The target is an OmpA family protein from Burkholderiaceae, and the sequence used here may cover just one domain of it.

Target sequence: MVCLLTFAALAGCQTTPVHGLTAEQVAALKSEGFTQTDEGWEFGLSDKVLFDTDEFVIHDAARETVARIGRTLVKVGLNRVSVYGYTDSVGSDTYNEQLSAHRADAVADVLVEAGMQRAGIQTIGAGKRNPVADNSTPAGRAQNRRVAIVISTR

Starting nanobody (VHH): QVQLVESGGRLVQTGGSLRLSCAASGDTFILAVMGWFRQAPGKEREFVAAINLKRGITYYADSVAGRFTISRDNAKNTVALQMNSLKPEDTAIYYCAASTTVEFNDDADYWGQGTQVTVSS

Predicted structure:
Amino acid sequence: MVCLLTFAALAGCQTTPVHGLTAEQVAALKSEGFTQTDEGWEFGLSDKVLFDTDEFVIHDAARETVARIGRTLVKVGLNRVSVYGYTDSVGSDTYNEQLSAHRADAVADVLVEAGMQRAGIQTIGAGKRNPVADNSTPAGRAQNRRVAIVISTR
Amino acid sequence: QVQLVESGGRLVQTGGSLRLSCAASGDTFILAVMGWFRQAPGKEREFVAAINLKRGITYYADSVAGRFTISRDNAKNTVALQMNSLKPEDTAIYYCAASTTVEFNDDADYWGQGTQVTVSS
């Protein structure tokens, strides 16, 4: 009758998840729109949604979304995050890594303003690594130009 | 439309220095990034350096980092590439390029005609 405990306490059918996230932390990540990945939990926004024509100034609506995520992470005690910047496959690896690092830093700055400690945030300019769409099409390249907030469980 | 004109390419000795200049004219207010690519004989064109025209952030290929410096001249529509500690492998045609977005790649929106840099041993 272990499954009957799921109505009273969802953790009643099993212990805390392996790798240290509590049920409350997982629920908070899901409520903010994080999705589970092999590396943990991820929330991504395209560069078009995040950035104005000044490529490092975040749009007001996107800034509010990132700030809300930051407040939620602080509230549930998720004080260590990684912010990955990604580009499409076009151009040099070096240019793309540097550009994506600056974009990741801009998102990290908003998380700090929301209450996170900068020391708990790692920014990574991943460049063209880990495409999520086909780089041979304009639509796929637009999807690959993104920033991701990552909670690692590994 | 935007036109780019490079200048300053010449023959220099190994260890020497050279300054390239690129002047942009026309509808230059639409430009987001300007920079340099180079192409040696028999090789693909490769990224050298770039500068974000709004914020002044600079970008360098690993092969030139610490030796080359990209900058804007007093006129915001002119960029320069200061090349120090030149090596024979820096021999190439250097192309000025510009993009209307921060996507700066080898099919950039605008290209100059190129200026030859030759580094002798």
């Amino acid at each position: 009758m272990v499954c009957l405990l799921t109505f009273a306490a969802l953790a009643g059918c099993q212990t805390t998840p392996v790798h240290g996230l509590t049920a409350e932390q997982v629920a908070a990540l899901k409520s903010e729109g994080f999705t589970q990945t092999d590396e943990g939990w991820e929330f991504g926004l395209s560069d078009k949604v995040l950035f104005d024509t000044d490529e490092f100034v975040i749009h007001d609506a996107a800034r509010e979304t990132v700030a809300r995520i930051g407040r939620t992470l602080v509230k549930v005690g998720l004080n260590r995050v990684s912010v990955y910047g990604y580009t499409d496959s076009v151009g040099s690896d070096t240019y793309n890594e540097q550009l994506s690092a600056h974009r990741a830093d801009a998102v990290a700055d908003v998380l700090v303003e929301a209450g996170m400690q900068r020391a708990g945030i790692q920014t990574i300019g991943a460049g063209k690594r880990n495409p999520v769409a086909d780089n041979s099409t304009p639509a796929g390249r637009a999807q690959n130009r993104r920033v991701a907030i990552v909670i690692s469980t590994r | 439309q935007v036109q780019l004109v490079e200048s300053g390419g010449r023959l220099v000795q190994t260890g020497g220095s050279l300054r390239l200049s690129c002047a942009a004219s026309g509808d230059t207010f639409i430009l987001a990034v300007m920079g340099w690519f180079r192409q040696a004989p028999g090789k693909e064109r490769e990224f050298v350096a770039a500068i974000n025209l709004k914020r002044g952030i600079t970008y360098y290929a690993d092969s030139v980092a610490g030796r080359f410096t990209i900058s804007r001249d007093n006129a915001k529509n002119t960029v320069a590439l200061q090349m120090n500690s030149l090596k024979p492998e820096d021999t190439a045609i250097y192309y000025c390029a510009a993009s209307t977005t921060v996507e700066f790649n080898d099919d950039a929106d605008y290209w100059g005609q190129g200026t030859q840099v030759t580094v002798s041993s």

The site on the target combines helical residues (D47, T94, Y95, Q98, L99, H102, R103) with loop residues (T53 to V57, D88, V90 to S92, R145). Numbering runs sequentially along each chain and follows no antibody scheme. All structures and outcomes here are computed, with none measured. Mutations are always in the binder, and each mutant is compared with its parent, the best design so far.

## Mutant 1: I57L/D107S

Binder I57, in CDR2, packs against target F56 and H102, while D107 in CDR3 has no steady contact. The predicted binding verdict is about steady, so the parent stays. Leucine keeps the same partners and S107 remains off the interface, suggesting that either aliphatic isomer suits position 57.

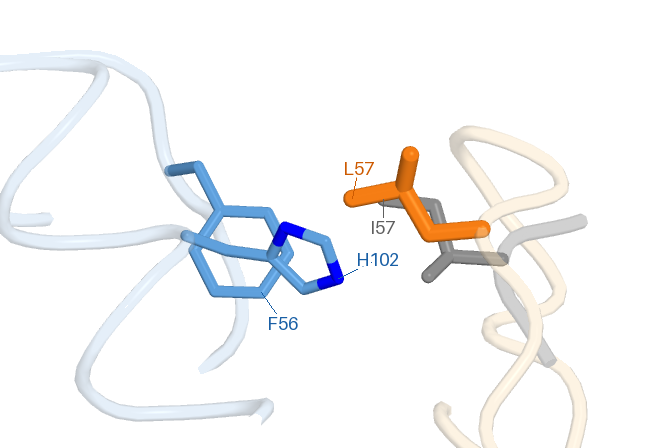
I57L beside target F56 and H102, with the old side chain gray, the new one orange and target residues blue. Here and below, any dashes link polar atoms that lie close in one sampled model; the text goes by what most predictions agree on, which may be fewer bonds.

## Mutant 2: V33M/E103K

Binder V33, in CDR1, grazes target Y95. E103, in CDR3, forms a salt bridge with target R145 but also lies near the acidic D88. The takeaway is that predicted binding deteriorates, and the pair is dropped. The mutant has no reliable pose to inspect. A lysine facing R145 could be repelled, though the longer methionine may also contribute.

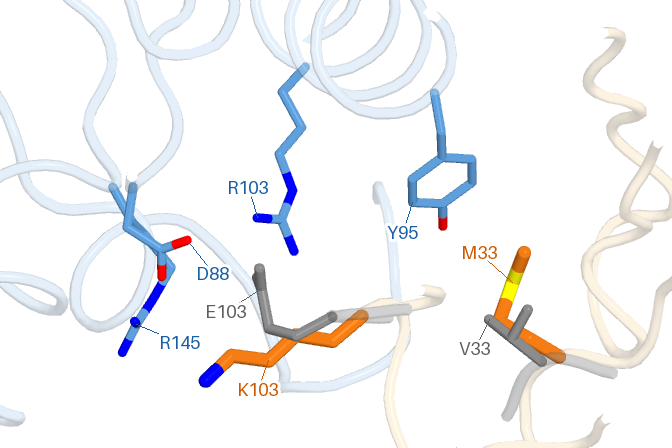
E103K and V33M with target D88, Y95, R103 and R145.

## Mutant 3: Y59V/E103F

Binder Y59, in CDR2, lies against target Y95, Q98, L99 and H102, and E103 pairs with target R145. Predicted affinity turns out far lower, and neither mutation is kept. The complex cannot be modelled with confidence. Valine probably covers too little of the helix, and phenylalanine cannot form a salt bridge.

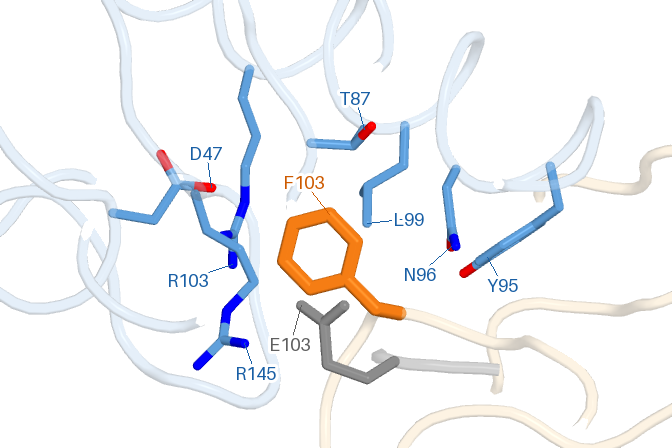
E103F among target residues including D47, Y95, R103 and R145.

## Mutant 4: E103Q/F104M

Alongside the salt bridge made by E103, binder F104 packs against target Y95. This mutant is predicted to bind less favorably than the parent, which stays. Its placement is uncertain. Both substitutions roughly preserve size, so the missing charge, the missing ring or both may be responsible.

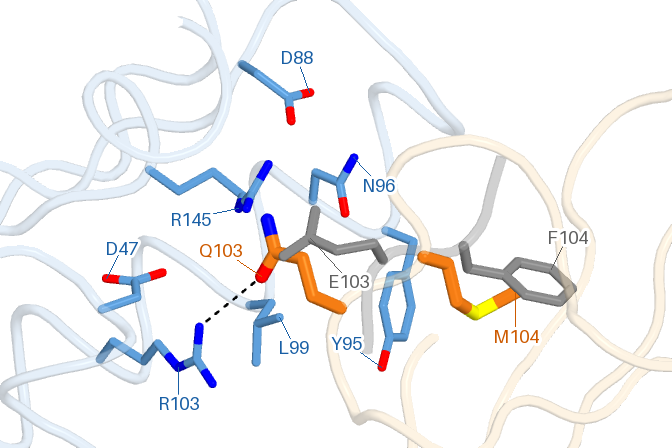
E103Q and F104M with target residues including D88, Y95, R103 and R145.

## Mutant 5: Y59S/D107N

Binder Y59 spans the target helix from Y95 to H102, whereas D107 has no regular partner. The computed verdict is much worse binding, and the mutant is discarded. No dependable pose emerges. Since position 107 accepted serine in mutant 1, loss of the ring at 59 is the likelier cause.

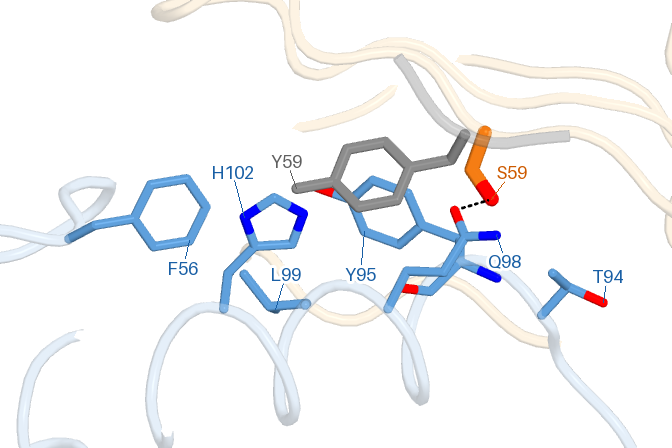
Y59S with target residues including F56, Y95, Q98, L99 and H102.

## Mutant 6: A32V/Y59F

Binder A32, in CDR1, makes no steady contact, and Y59 rests on target Y95, Q98, L99 and H102. Here the takeaway is improved predicted binding, and this becomes the parent. F59 retains those partners, V32 stays off the interface, and binder K54 and R55 gain salt bridges to target E55. The tyrosine hydroxyl appears dispensable, but the gain cannot be assigned to either mutation alone.

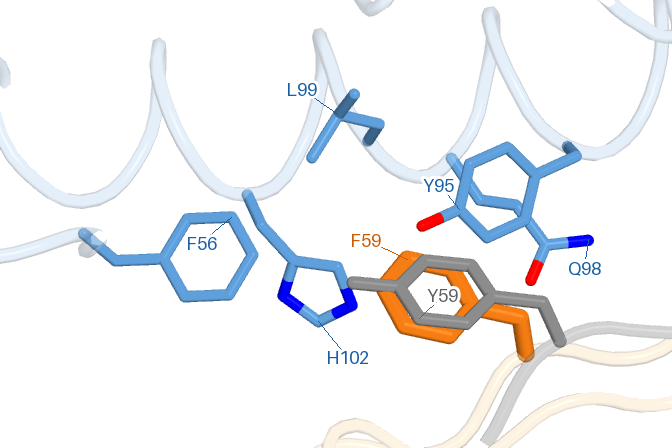
Y59F against target F56, Y95, Q98, L99 and H102.

## Mutant 7: N52A/V102A

Binder N52, in CDR2, packs against target F56. V102, in CDR3, touches target D54 and L99 and makes a backbone hydrogen bond to Y95. Affinity is predicted to be higher, and both alanines carry forward.

A52 still meets F56. A102 keeps the Y95 bond, adds a backbone bond to target E55, and packs against E55, F56 and L99. Binder F59 now reaches F56 and K54 touches target D54, although the new salt bridges of mutant 6 disappear. Smaller side chains may let the target loop settle closer.

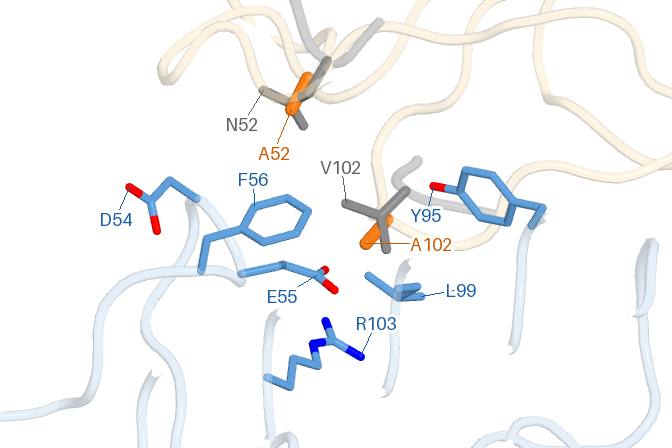
V102A and N52A with target D54, E55, F56, Y95, L99 and R103.

## Mutant 8: R55E/F59M

Binder R55, in CDR2, forms a salt bridge with target D54 and touches V57. F59 covers target F56, Y95, Q98, L99 and H102. The mutant is computed to bind far less favorably and is set aside. The new glutamate touches target F56 but puts negative charge near D54, while M59 retains only Y95 and Q98. Repulsion and reduced packing are both plausible costs.

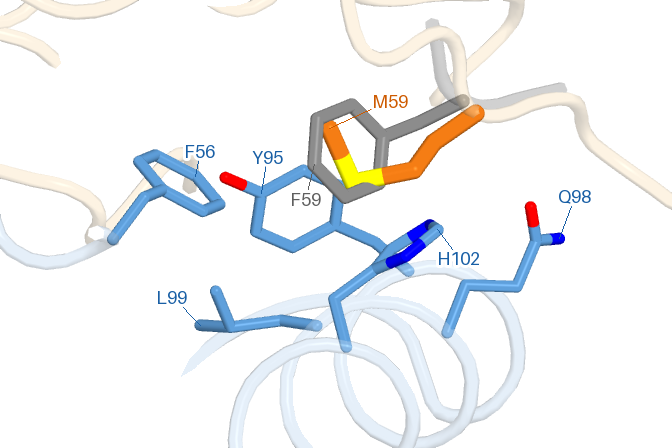
F59M with target F56, Y95, Q98, L99 and H102.

## Mutant 9: N105R/D106P

In CDR3, binder N105 packs against target V90, and D106 has no lasting contact. The verdict is improved predicted binding, making this the new parent.

R105 keeps V90 and forms a salt bridge with target D88, despite the nearby positive charge of R145. P106 brushes target G91. Binder E103 switches its salt bridge from target R145 to R103, also coming near D47. Better charge pairing may explain the gain, and proline could help by stiffening the loop.

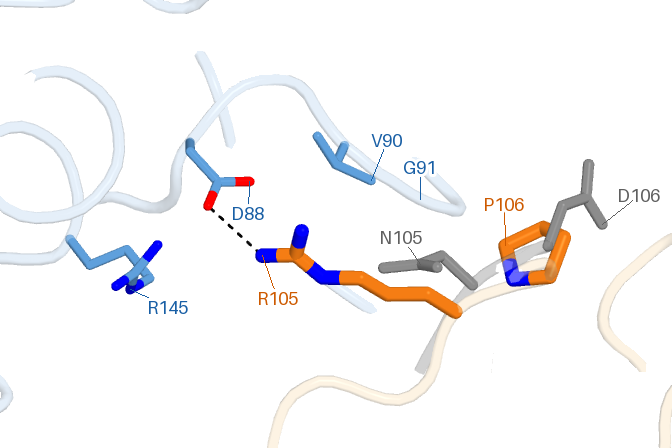
N105R and D106P with target D88, V90, G91 and R145.

## Mutant 10: A50I/F59S

Binder A50, in CDR2, lightly touches target Y95, while F59 bridges target F56 and the helix. The takeaway is a sharp deterioration in predicted binding, so the parent stands. There is no trustworthy pose. As in mutant 5, serine probably leaves the space of the ring unfilled, and any effect of isoleucine cannot be separated out.

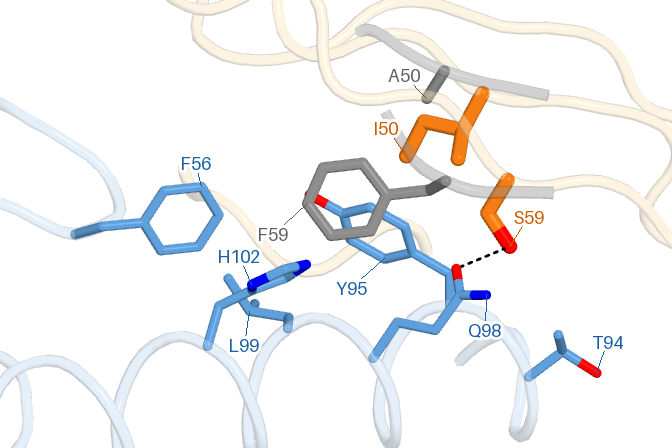
F59S and A50I with target residues including F56, Y95, Q98 and H102.

## Mutant 11: K54R/T101G

Binder K54, in CDR2, only skims target D54, as T101 in CDR3 does target E55. Computed affinity turns out essentially unchanged, and the parent is retained. R54 packs against D54, and G101 still barely meets E55. Binder V33 gains contact with target F56, and E103 is no longer close to D88. These peripheral positions seem tolerant of this pair of changes.

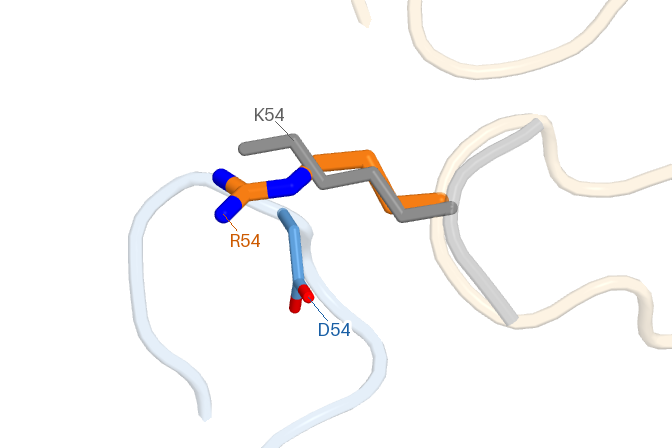
K54R beside target D54.

## Mutant 12: F59W/R105V

Binder F59 sits across target F56 and the helix, and R105 engages target D88 and V90. The mutant is predicted to bind much less favorably than the parent, and it is dropped.

W59 keeps F56, Y95 and Q98 but loses L99 and H102. V105 gives up the salt bridge and instead meets target D93, Y95 and N96. The binder framework also loses the F47 contact with target S92 and the Y60 backbone bond to Q98. This suggests a shifted binder, which either the bulkier ring or the lost arginine could cause.

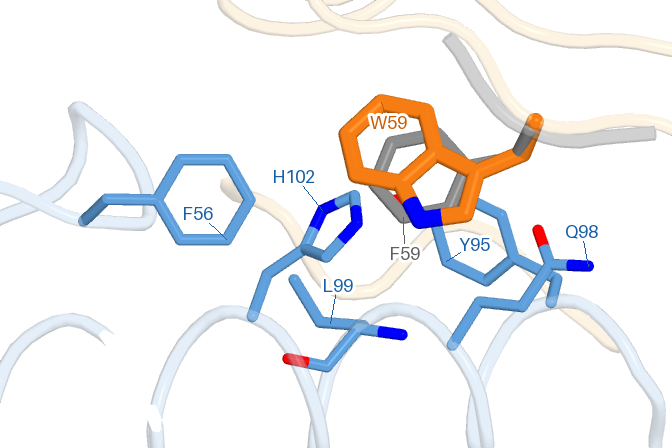
F59W with target F56, Y95, Q98, L99 and H102.

## Mutant 13: T58A/F59L

Binder T58, in CDR2, has marginal contact with target Q98 and H102, both of which F59 packs against. The modelled verdict is far worse binding, and the parent remains. The prediction settles on no clear pose. Leucine is hydrophobic but lacks a flat ring, so shape may matter at 59, although T58A could share the blame.

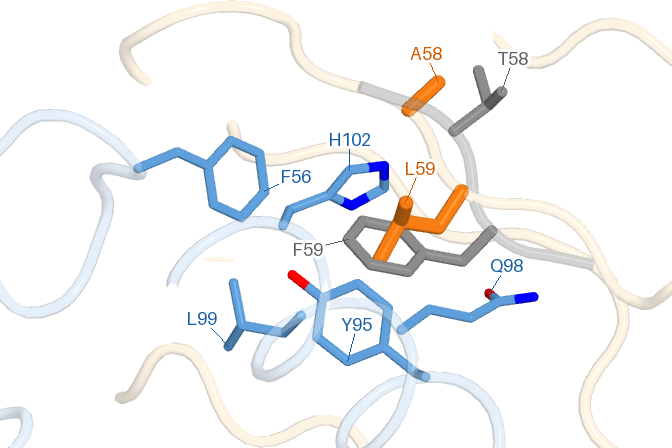
F59L and T58A with target F56, Y95, Q98, L99 and H102.

## Mutant 14: A102W/E103Q

Binder A102 fits against target E55 and F56, with a backbone bond to Y95. E103 pairs with target R103, near D47 and D88. The takeaway is that predicted binding deteriorates greatly, and neither change is kept.

W102 makes extensive contact with target T53 to F56, L99 and R103, including hydrogen bonds to the loop backbone. However, Q103 has no salt bridge and merely packs against target R145, and binder A52 loses F56. The added contacts apparently fail to offset crowding, the lost charge or both.

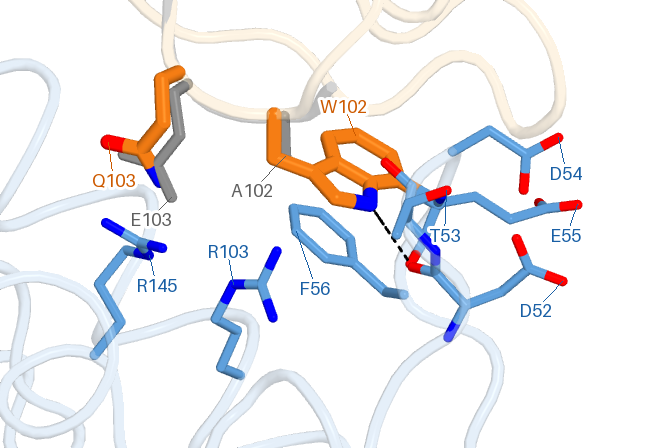
A102W and E103Q with target residues including T53, D54, E55, F56, R103 and R145.

## Mutant 15: F59L/T101F

Binder F59 packs between target F56 and the helix, while T101 just reaches target E55. Expected affinity turns out far lower, so the parent is unchanged. The docking arrangement is unresolved. A similar drop now accompanies F59L with two different companions, pointing toward the leucine without clearing the bulky F101.

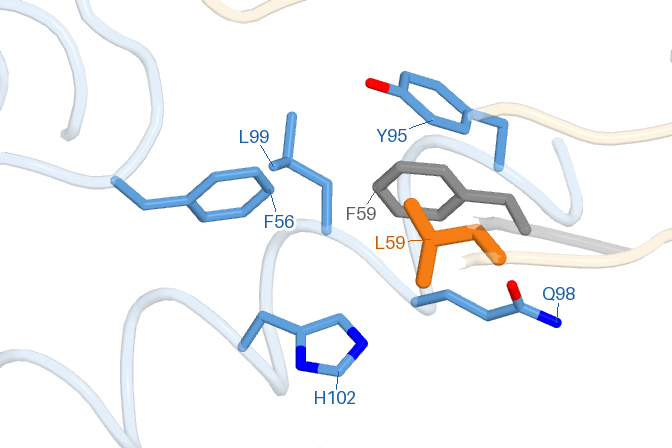
F59L with target F56, Y95, Q98, L99 and H102.

## Mutant 16: A52H/F59Y

Binder A52 and F59 both touch target F56, and F59 also covers the helix. The modelled complex is far less favorable than the parent's, and the mutant is set aside.

H52 packs against F56 and hydrogen-bonds to target D54. Y59 holds the helix, but both it and binder A102 lose F56. Tyrosine was accommodated in the starting design, so histidine crowding the target loop is a reasonable suspect, though the restored hydroxyl may cost something too.

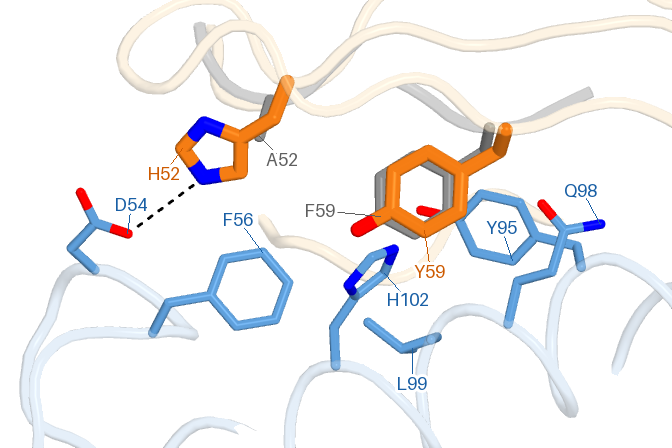
F59Y and A52H with target D54, F56, Y95, Q98, L99 and H102.

## Mutant 17: R55T/A102N

In this parent, binder R55 only grazes target F56 and V57, while A102 packs against target E55 and F56. The predicted verdict is worse binding, and the pair is dropped.

T55 brushes target E55. N102 keeps the Y95 backbone bond, touches L99 and hydrogen-bonds to target R103, but leaves E55 and F56. Binder A52 loses F56 as well. A larger residue at 102 may disturb the fit against the loop, and removing a positive charge near this acidic stretch may add to the loss.

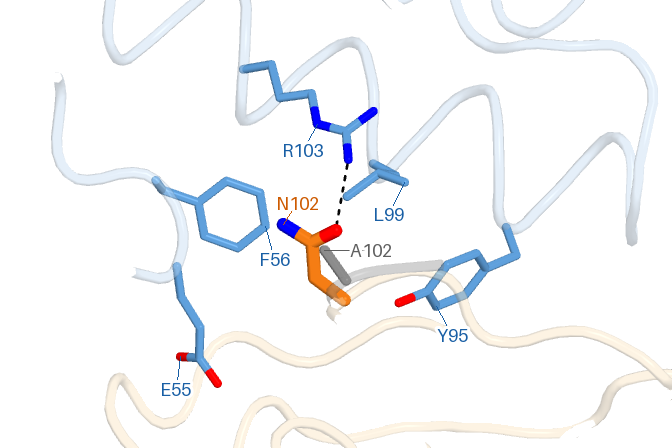
A102N with target E55, F56, Y95, L99 and R103.

## Mutant 18: V33P/T58S

Binder V33 makes light contact with target F56 and Y95, as T58 does with target Q98 and H102. The takeaway is weaker predicted binding, and the parent stays. P33 grazes only Y95, S58 only Q98, and binder A102 loses F56. Such small changes explain the result only partly, though proline might alter the backbone supporting the interface.

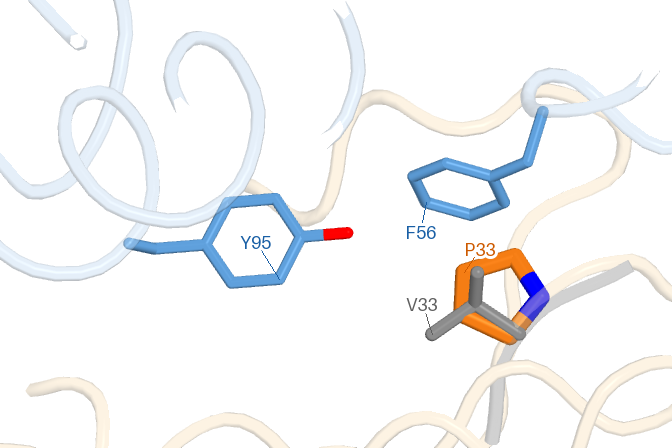
V33P with target F56 and Y95.

## What this target wants

The best design is mutant 9, carrying A32V/N52A/Y59F/V102A/N105R/D106P. Its interface is modelled with confidence, and its predicted binding is far better than that of the start.

Final sequence: QVQLVESGGRLVQTGGSLRLSCAASGDTFILVVMGWFRQAPGKEREFVAAIALKRGITFYADSVAGRFTISRDNAKNTVALQMNSLKPEDTAIYYCAASTTAEFRPDADYWGQGTQVTVSS

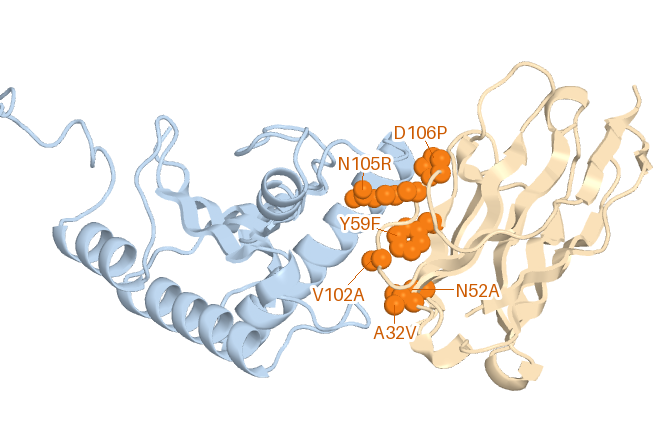
The final complex, with the target pale blue, the binder pale orange and side chains that differ from the start as orange spheres.

The predictions favor phenylalanine at binder position 59, spanning target F56, Y95, Q98, L99 and H102. Tyrosine serves in the early designs, while every mutant with a nonaromatic residue or tryptophan there fares far worse. Around it, binder I57 packs against target F56 and H102, with leucine tolerated earlier. Binder F47 and F104 pack against target Y95, and the Y60 backbone bonds to target Q98.

Near target E55 and F56, the predictions favor alanine at binder positions 52 and 102. Mutants with larger residues there fare worse even when they add hydrogen bonds. In CDR3, they favor complementary charges: binder E103 for target R103, and binder R105 for target D88, with P106 alongside.

The changes to avoid, on these predictions, are losing the six-membered ring at 59, crowding 52 or 102, removing the charge at 103 or 105, and placing an acid near target D54. Because every mutation is tested in a pair, these preferences remain inferences, best supported where different pairings agree.